The binder covers a surface of β-strands and loops on a cohesin domain-containing protein from Chloroflexota, where small and hydrophobic side chains mingle with charged ones.

The target sequence: MSQTDSQGSITVEITPVDLAAASATIAFEVSLNTHSVDLSMDLAAAATLTTDTGRSVAALTWDAPKGGHHVSGKLIFPALVDGTPLLEGASQLTLMLTGIDAPERRFAWDLPF

The starting design, a 63-residue minibinder: NEAFRMSEAQAEELVRAFLAFFREMVRKGYSREKLREAARKEYYPLLIRHGHPELAEKLLAGV

Backbone model:
């Protein structure tokens, strides 16, 4: 289920990627669309994934092209925090982007996907 | 156009995270072969694409 946030000059759409049961990462397809801003930012530096159980991780990488007005890529997070699955016992997942042409953009999903 | 590339530090963390995940899931009874397949099909190519072939090999050697 995708979530969309339109703030400033950038519209961000984020969709969780279906994971094989054996995935060490949690991935999101992210589309950025704008009419005016060159989309060369590294979303991995701006992204945090948090659960209602209080676990939080920063992104590992933003697997995407640099630049342009329409960018799509994968934002990839670790599936474990200190040896514990990030999603264990969680019923809600929040992705936050900070400083992407807005102070904060929040995207939330109910679990399980 | 240029693409973002995972730093060596990020790639090292991915390898550590996967191997920790591998150990935990095997302990919980998940199939070793399914986990090895994930390493070969998802994580090895990602590390290669991002310019970390030695870490890609380290990932496979650890499963």
């Amino acid at each position: 289920m995708s979530q969309t946030d339109s703030q400033g000059s950038i519209t961000v759409e984020i969709t969780p990627v279906d994971l094989a049961a054996a995935s060490a990462t949690i991935a999101f397809e992210v589309s950025l669309n704008t009419h005016s801003v060159d989309l060369s930012m590294d979303l991995a530096a701006a992204a945090t994934l948090t659960t209602d159980t209080g676990r939080s991780v920063a992104a590992l990488t933003w697997d995407a092209p640099k630049g342009g007005h329409h960018v799509s890529g994968k934002l990839i997070f670790p599936a474990l925090v200190d040896g514990t699955p990030l999603l264990e016992g969680a019923s809600q997942l929040t992705l936050m982007l900070t400083g992407i042409d807005a102070p904060e953009r929040r995207f939330a999903w109910d679990l399980p996907f | 156009n240029e693409a973002f590339r995972m730093s060596e530090a990020q790639a090292e963390e991915l390898v550590r995270a996967f191997l920790a995940f591998f150990r935990e899931m095997v302990r919980k009874g998940y199939s070793r072969e399914k986990l090895r397949e994930a390493a070969r099909k998802e994580y090895y190519p990602l590390l290669i694409r991002h310019g970390h072939p030695e870490l890609a090999e380290k990932l496979l050697a650890g499963v």

Every structure and outcome here is computed, with binding judged from predicted complexes rather than measured. Each variant carries substitutions in the binder and is compared with the parent, the best design so far.

Does L35Q/E42K help or harm? In the binder's second helix, Leu35 rests on target Ala22 and Glu42 grazes target Ser23. The pair is predicted to help, and becomes the parent. Gln35 only brushes Ala22, while Lys42 forms a salt bridge with target Asp18 and a hydrogen bond with Ser23. Swapping a negative charge for a positive one near an aspartate is the likely gain, though neither substitution is tested alone.

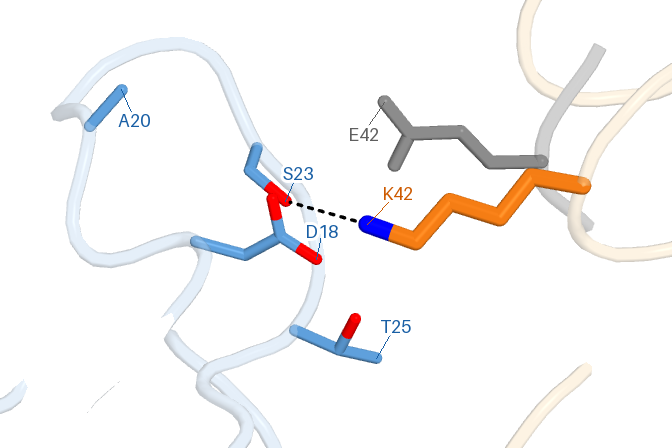
E42K beside target Asp18, Ala20, Ser23 and Thr25, with the old side chain in gray, the new in orange and the target's residues in blue. The close-ups each come from a single predicted structure, whose polar contacts are dashed; the description keeps to bonds found in a majority of the models.

Is F4Q good or bad news? Phe4, in the binder's opening loop, lies against target Ser40, Met41, Asp42, Trp62, Pro65 and Lys66, and its backbone hydrogen bonds to that of target Ala64. The prediction is bad news. Gln4 keeps only the backbone bond and Trp62, and the binder also loses contact with target Ile76 and some of its hold on Leu60. A flexible amide probably cannot fill this site as a broad ring does.

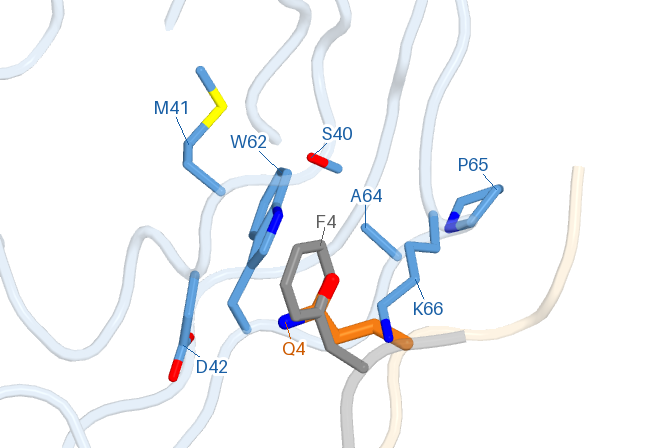
F4Q among target Ser40, Met41, Asp42, Trp62, Ala64, Pro65 and Lys66.

Is F4P/L46I favourable or unfavourable? It replaces that same ring along with Leu46, which leans on target Ile76 from the second helix. It is predicted to be unfavourable. The binder sits differently, with Pro4 finding no lasting partner and Ile46 meeting target Asp82 and Gly83. Proline lacks both an aromatic ring and a backbone NH, a plausible cause, but Ile46 may share the blame.

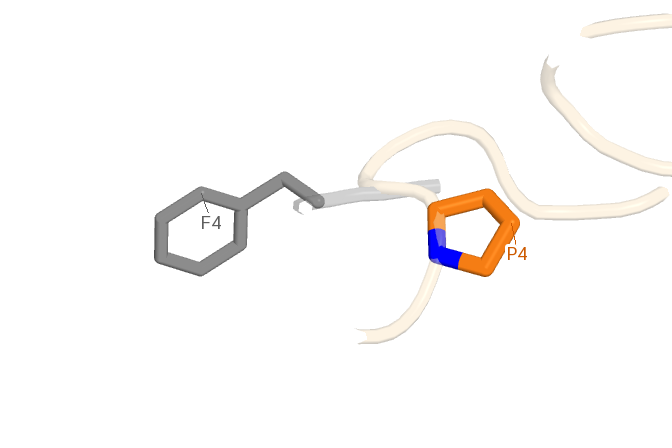
F4P, with the old binder laid onto the new pose and no target residue close enough to draw.

What does R49Y do to the bound state? Arg49, in the binder's second helix, makes a salt bridge with target Asp63. The modelled complex is greatly destabilised. No reliable pose emerges, so there are no new contacts to read, but an uncharged tyrosine presumably cannot replace that ion pair.

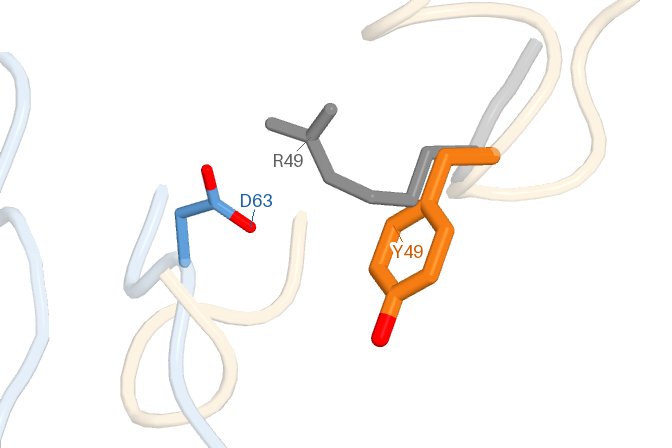
R49Y near target Asp63, with the variant laid onto the parent's pose.

Does E2P favour or disfavour binding? Glu2, in the opening loop, shares a backbone hydrogen bond with target Lys66. The prediction strongly disfavours it. The binder cannot be placed with confidence, perhaps because proline restricts the backbone and has no NH to donate.

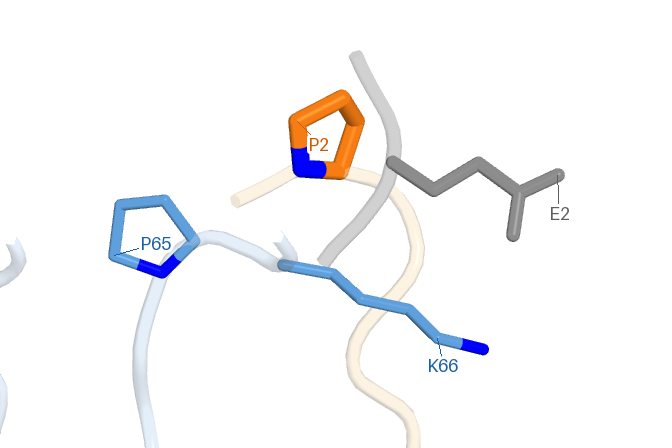
E2P near target Pro65 and Lys66, with the variant laid onto the parent's pose.

Does Q10N help or harm? Gln10, in the first helix, hydrogen bonds to the backbone of target Leu60. It is predicted to do great harm. Asparagine offers the same amide on a shorter arm, but with no trustworthy pose, the contacts cannot say why so small a change costs so much.

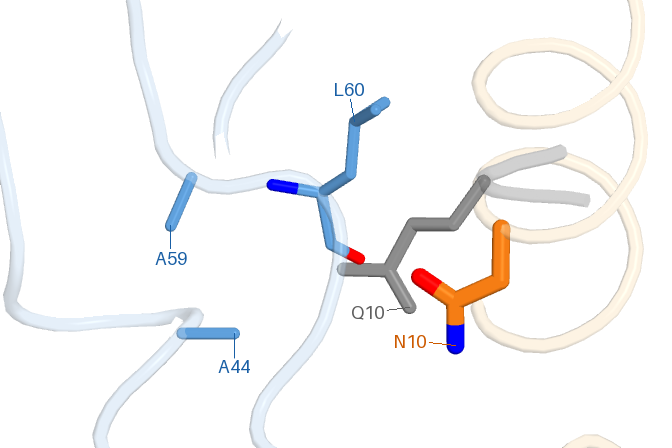
Q10N near target Ala44, Ala59 and Leu60, with the variant laid onto the parent's pose.

What sort of news is A3V/E13L? Ala3, in the opening loop, skims target Ala64, Pro65 and Lys66, while Glu13, in the first helix, lies against target Leu60. For predicted binding it is neither good nor bad, and the parent stays. Val3 and Leu13 make the same contacts as before, so the added hydrophobic surface seems to find nothing new to cover.

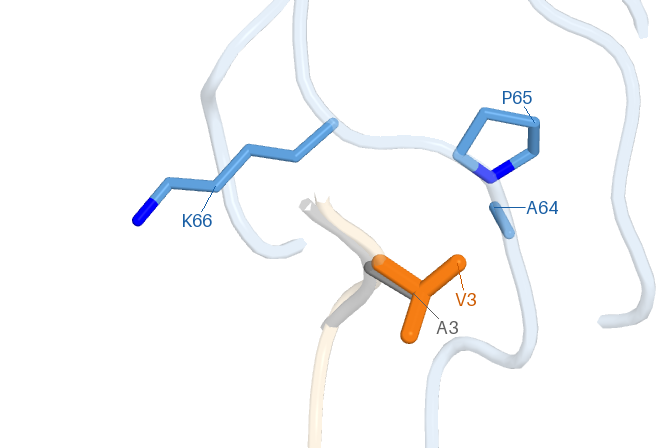
A3V beside target Ala64, Pro65 and Lys66.

Is A3L/F4Y favourable or unfavourable? It changes both the lightly engaged Ala3 and Phe4, whose ring sits by target Trp62. It looks neutral in the prediction and is not kept. Leu3 stays peripheral. Tyr4 retains target Trp62, Lys66 and the Ala64 backbone bond, and hydrogen bonds to target Asp42, as binder Gln10 now does too. These polar gains may offset lost contacts with target Ser40, Met41, Pro65, Leu60 and Ile76.

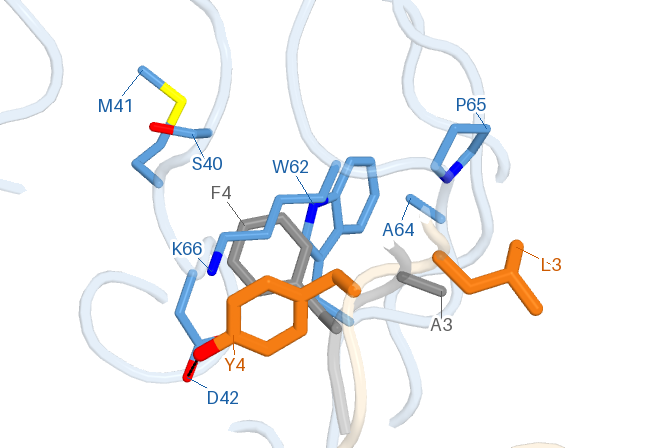
A3L/F4Y among target Ser40, Met41, Asp42, Trp62, Ala64, Pro65 and Lys66.

How does F4T affect the bound state? Here threonine replaces the ring that spans target Met41, Trp62 and Pro65. The predicted complex is severely destabilised. No dependable pose is found, and a short, branched side chain probably leaves too much of the site empty.

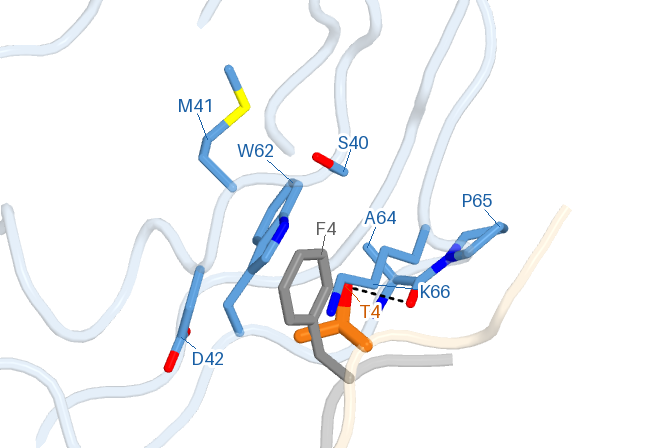
F4T with target Ser40, Met41, Asp42, Trp62, Ala64, Pro65 and Lys66.

Does E24M favour or disfavour binding? Glu24, in the first helix, has no consistent contact with the target. The prediction strongly favours the substitution, and this variant becomes the parent. Met24 settles against target Leu80 and Pro85, a nonpolar patch that likely suits its long, flexible side chain far better than a carboxylate. Elsewhere, binder Phe4 gains packing with target Ala64 and binder Tyr43 bonds to target Ser23, while the Gln10 hydrogen bond and Leu46's contact with target Ile76 lapse.

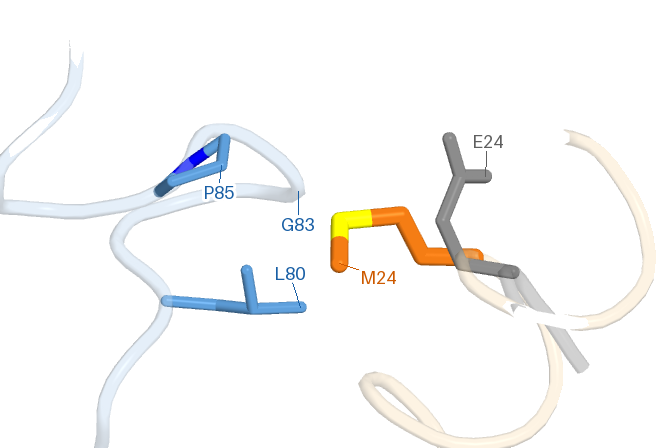
E24M beside target Leu80, Gly83 and Pro85.

Does A3N/F21L help or harm? Ala3 still only skims the target, whereas Phe21, in the first helix, covers target Ala22, Ser23, Ala24 and Leu80. The pair is predicted to harm binding badly. It yields no convincing pose. Losing the large ring is the likelier cause, since position 3 has tolerated other residues, but Asn3 cannot be ruled out.

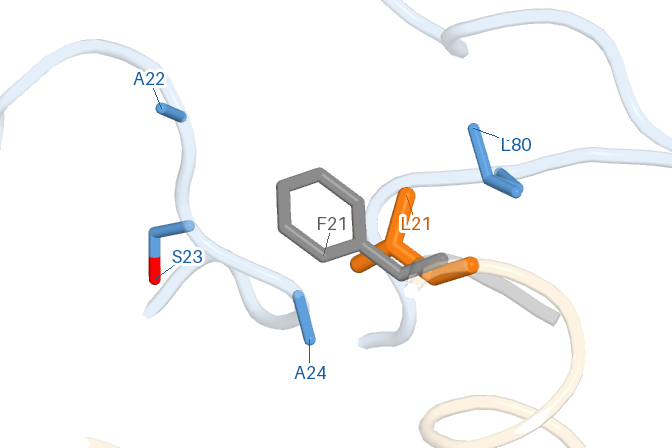
F21L near target Ala22, Ser23, Ala24 and Leu80, with the variant laid onto the parent's pose.

Is F4Q good or bad news in the Met24 parent? Phe4 here contacts target Ser40 through Asp42, Trp62, and Ala64 through Lys66. The prediction is again bad news. Gln4 keeps Trp62, Lys66 and the Ala64 backbone bond, and hydrogen bonds to the backbone of Ser40 and Met41. Those new bonds apparently do not repay the loss of aromatic packing.

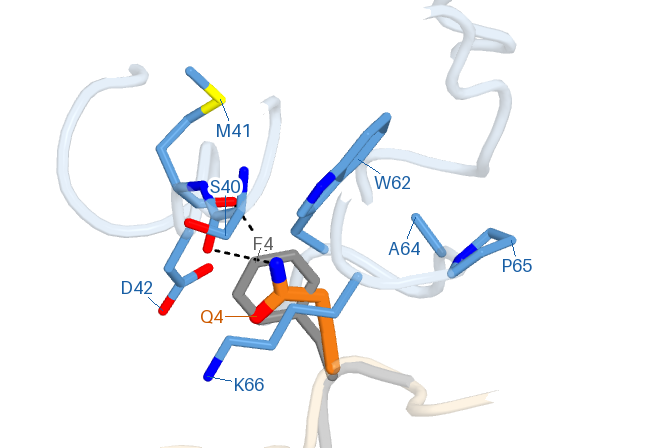
F4Q in the Met24 parent, among target Ser40, Met41, Asp42, Trp62, Ala64, Pro65 and Lys66.

Is Q10N favourable or unfavourable in this parent? Gln10 now only grazes target Ala44 and Leu60. The predicted effect is about neutral, so Gln10 stays. Asn10 nestles against Leu60 and hydrogen bonds to its backbone, so short reach alone cannot explain the earlier result. The effect evidently depends on the rest of the binder.

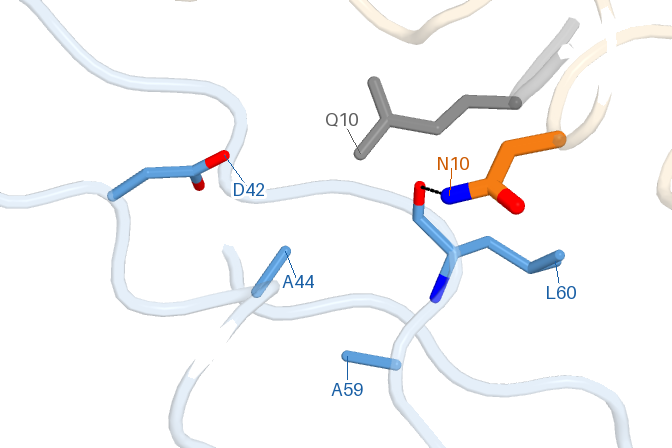
Q10N in the Met24 parent, near target Asp42, Ala44, Ala59 and Leu60.

What does L14T/Q35L do to the bound state? Leu14, in the first helix, lightly contacts target Thr25 and Leu60, and Gln35 has no regular target partner. The modelled complex is greatly destabilised. The binder's placement becomes uncertain. Since Leu35 was present in the starting design, suspicion falls on Thr14, which is smaller and less suited to a helix, though the two are not separated.

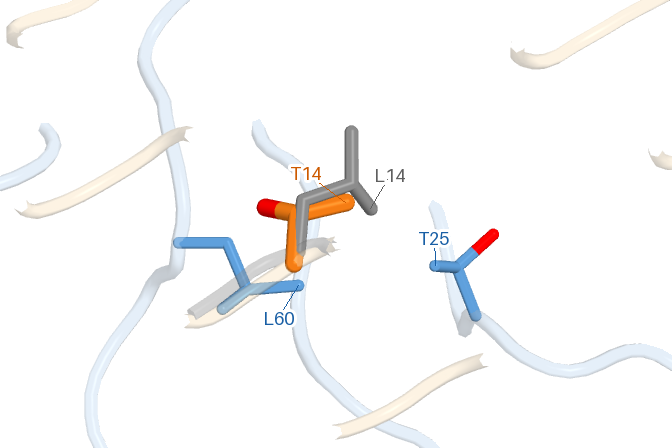
L14T near target Thr25 and Leu60, with the variant laid onto the parent's pose.

Does F18L/F21N favour or disfavour binding? Both rings project from the first helix onto target Ala24, and Phe21 also reaches target Ala22, Ser23 and Leu80. The prediction strongly disfavours the pair. Leu18 keeps Ala24 and Asn21 keeps Ala24 and Leu80, but position 21 loses Ser23 and Ala22, the latter picked up by binder Tyr30. Small target side chains probably need large partners to cover them, though the loss cannot be divided between the substitutions.

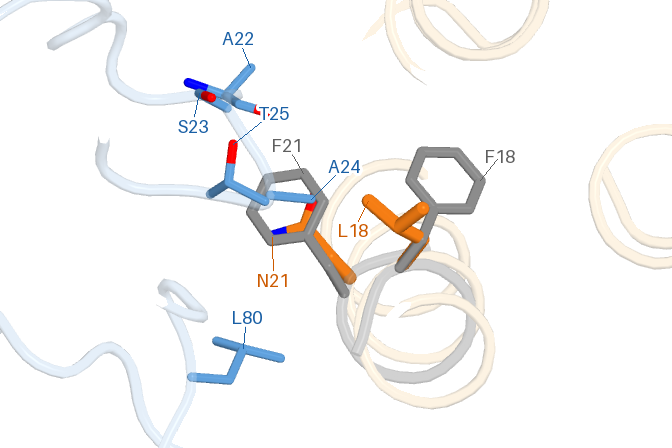
F18L/F21N beside target Ala22, Ser23, Ala24, Thr25 and Leu80.

Does A17V help or harm? Ala17, in the first helix, only just reaches target Pro78. It is predicted to help, and is kept. Val17 sits snugly against the proline ring, its extra methyl groups likely closing a small hydrophobic gap.

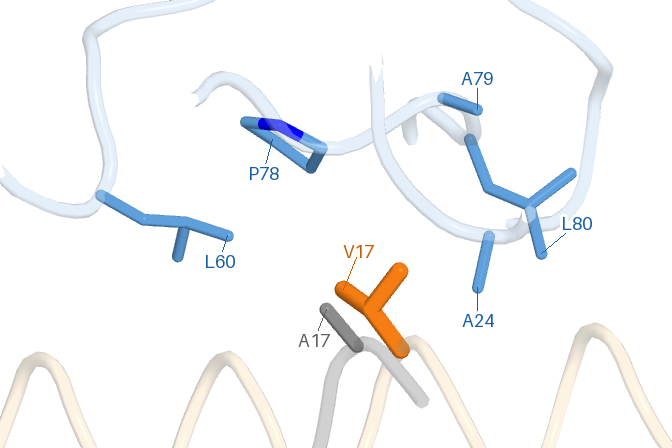
A17V among target Ala24, Leu60, Pro78, Ala79 and Leu80.

The best design overall is therefore A17V/E24M/L35Q/E42K, with a confidently modelled interface and much better predicted binding than the start.

Its sequence: NEAFRMSEAQAEELVRVFLAFFRMMVRKGYSREKQREAARKKYYPLLIRHGHPELAEKLLAGV

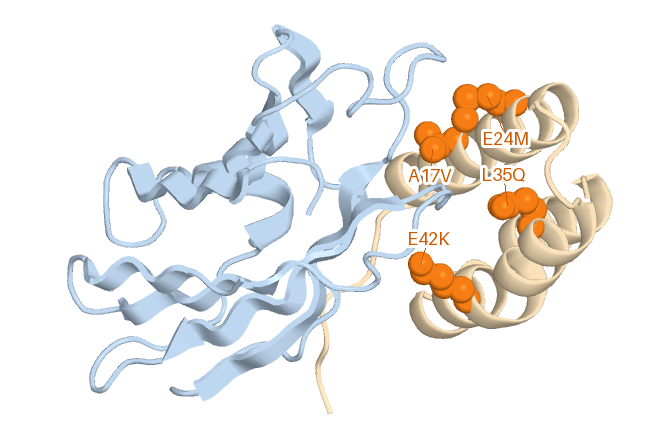
The whole final complex, with the target pale blue, the binder pale orange and side chains that differ from the start as orange spheres.

So what does this target want? The predictions favour an aromatic ring at binder position 4, beside target Trp62, in a loop whose backbone can pair with target Ala64 and Lys66. Along the first helix they favour hydrophobic cover: Val17 on target Pro78, Met24 on target Leu80 and Pro85, and probably Leu14 on target Leu60, with Phe18 and Phe21 over target Ala24. On the second helix they favour positive charge, with Arg49 facing target Asp63 and, less certainly, Lys42 facing target Asp18. Binder Tyr43 and His50 add hydrogen bonds, though neither is varied.

The predictions argue against proline in the opening loop, a nonaromatic residue at position 4, an acid at 24, removing the charge at 49, and probably smaller side chains at 14, 18 and 21. Extra hydrophobicity at positions 3 and 13 brings no evident gain, and a substitution at position 10 needs judging afresh in each parent.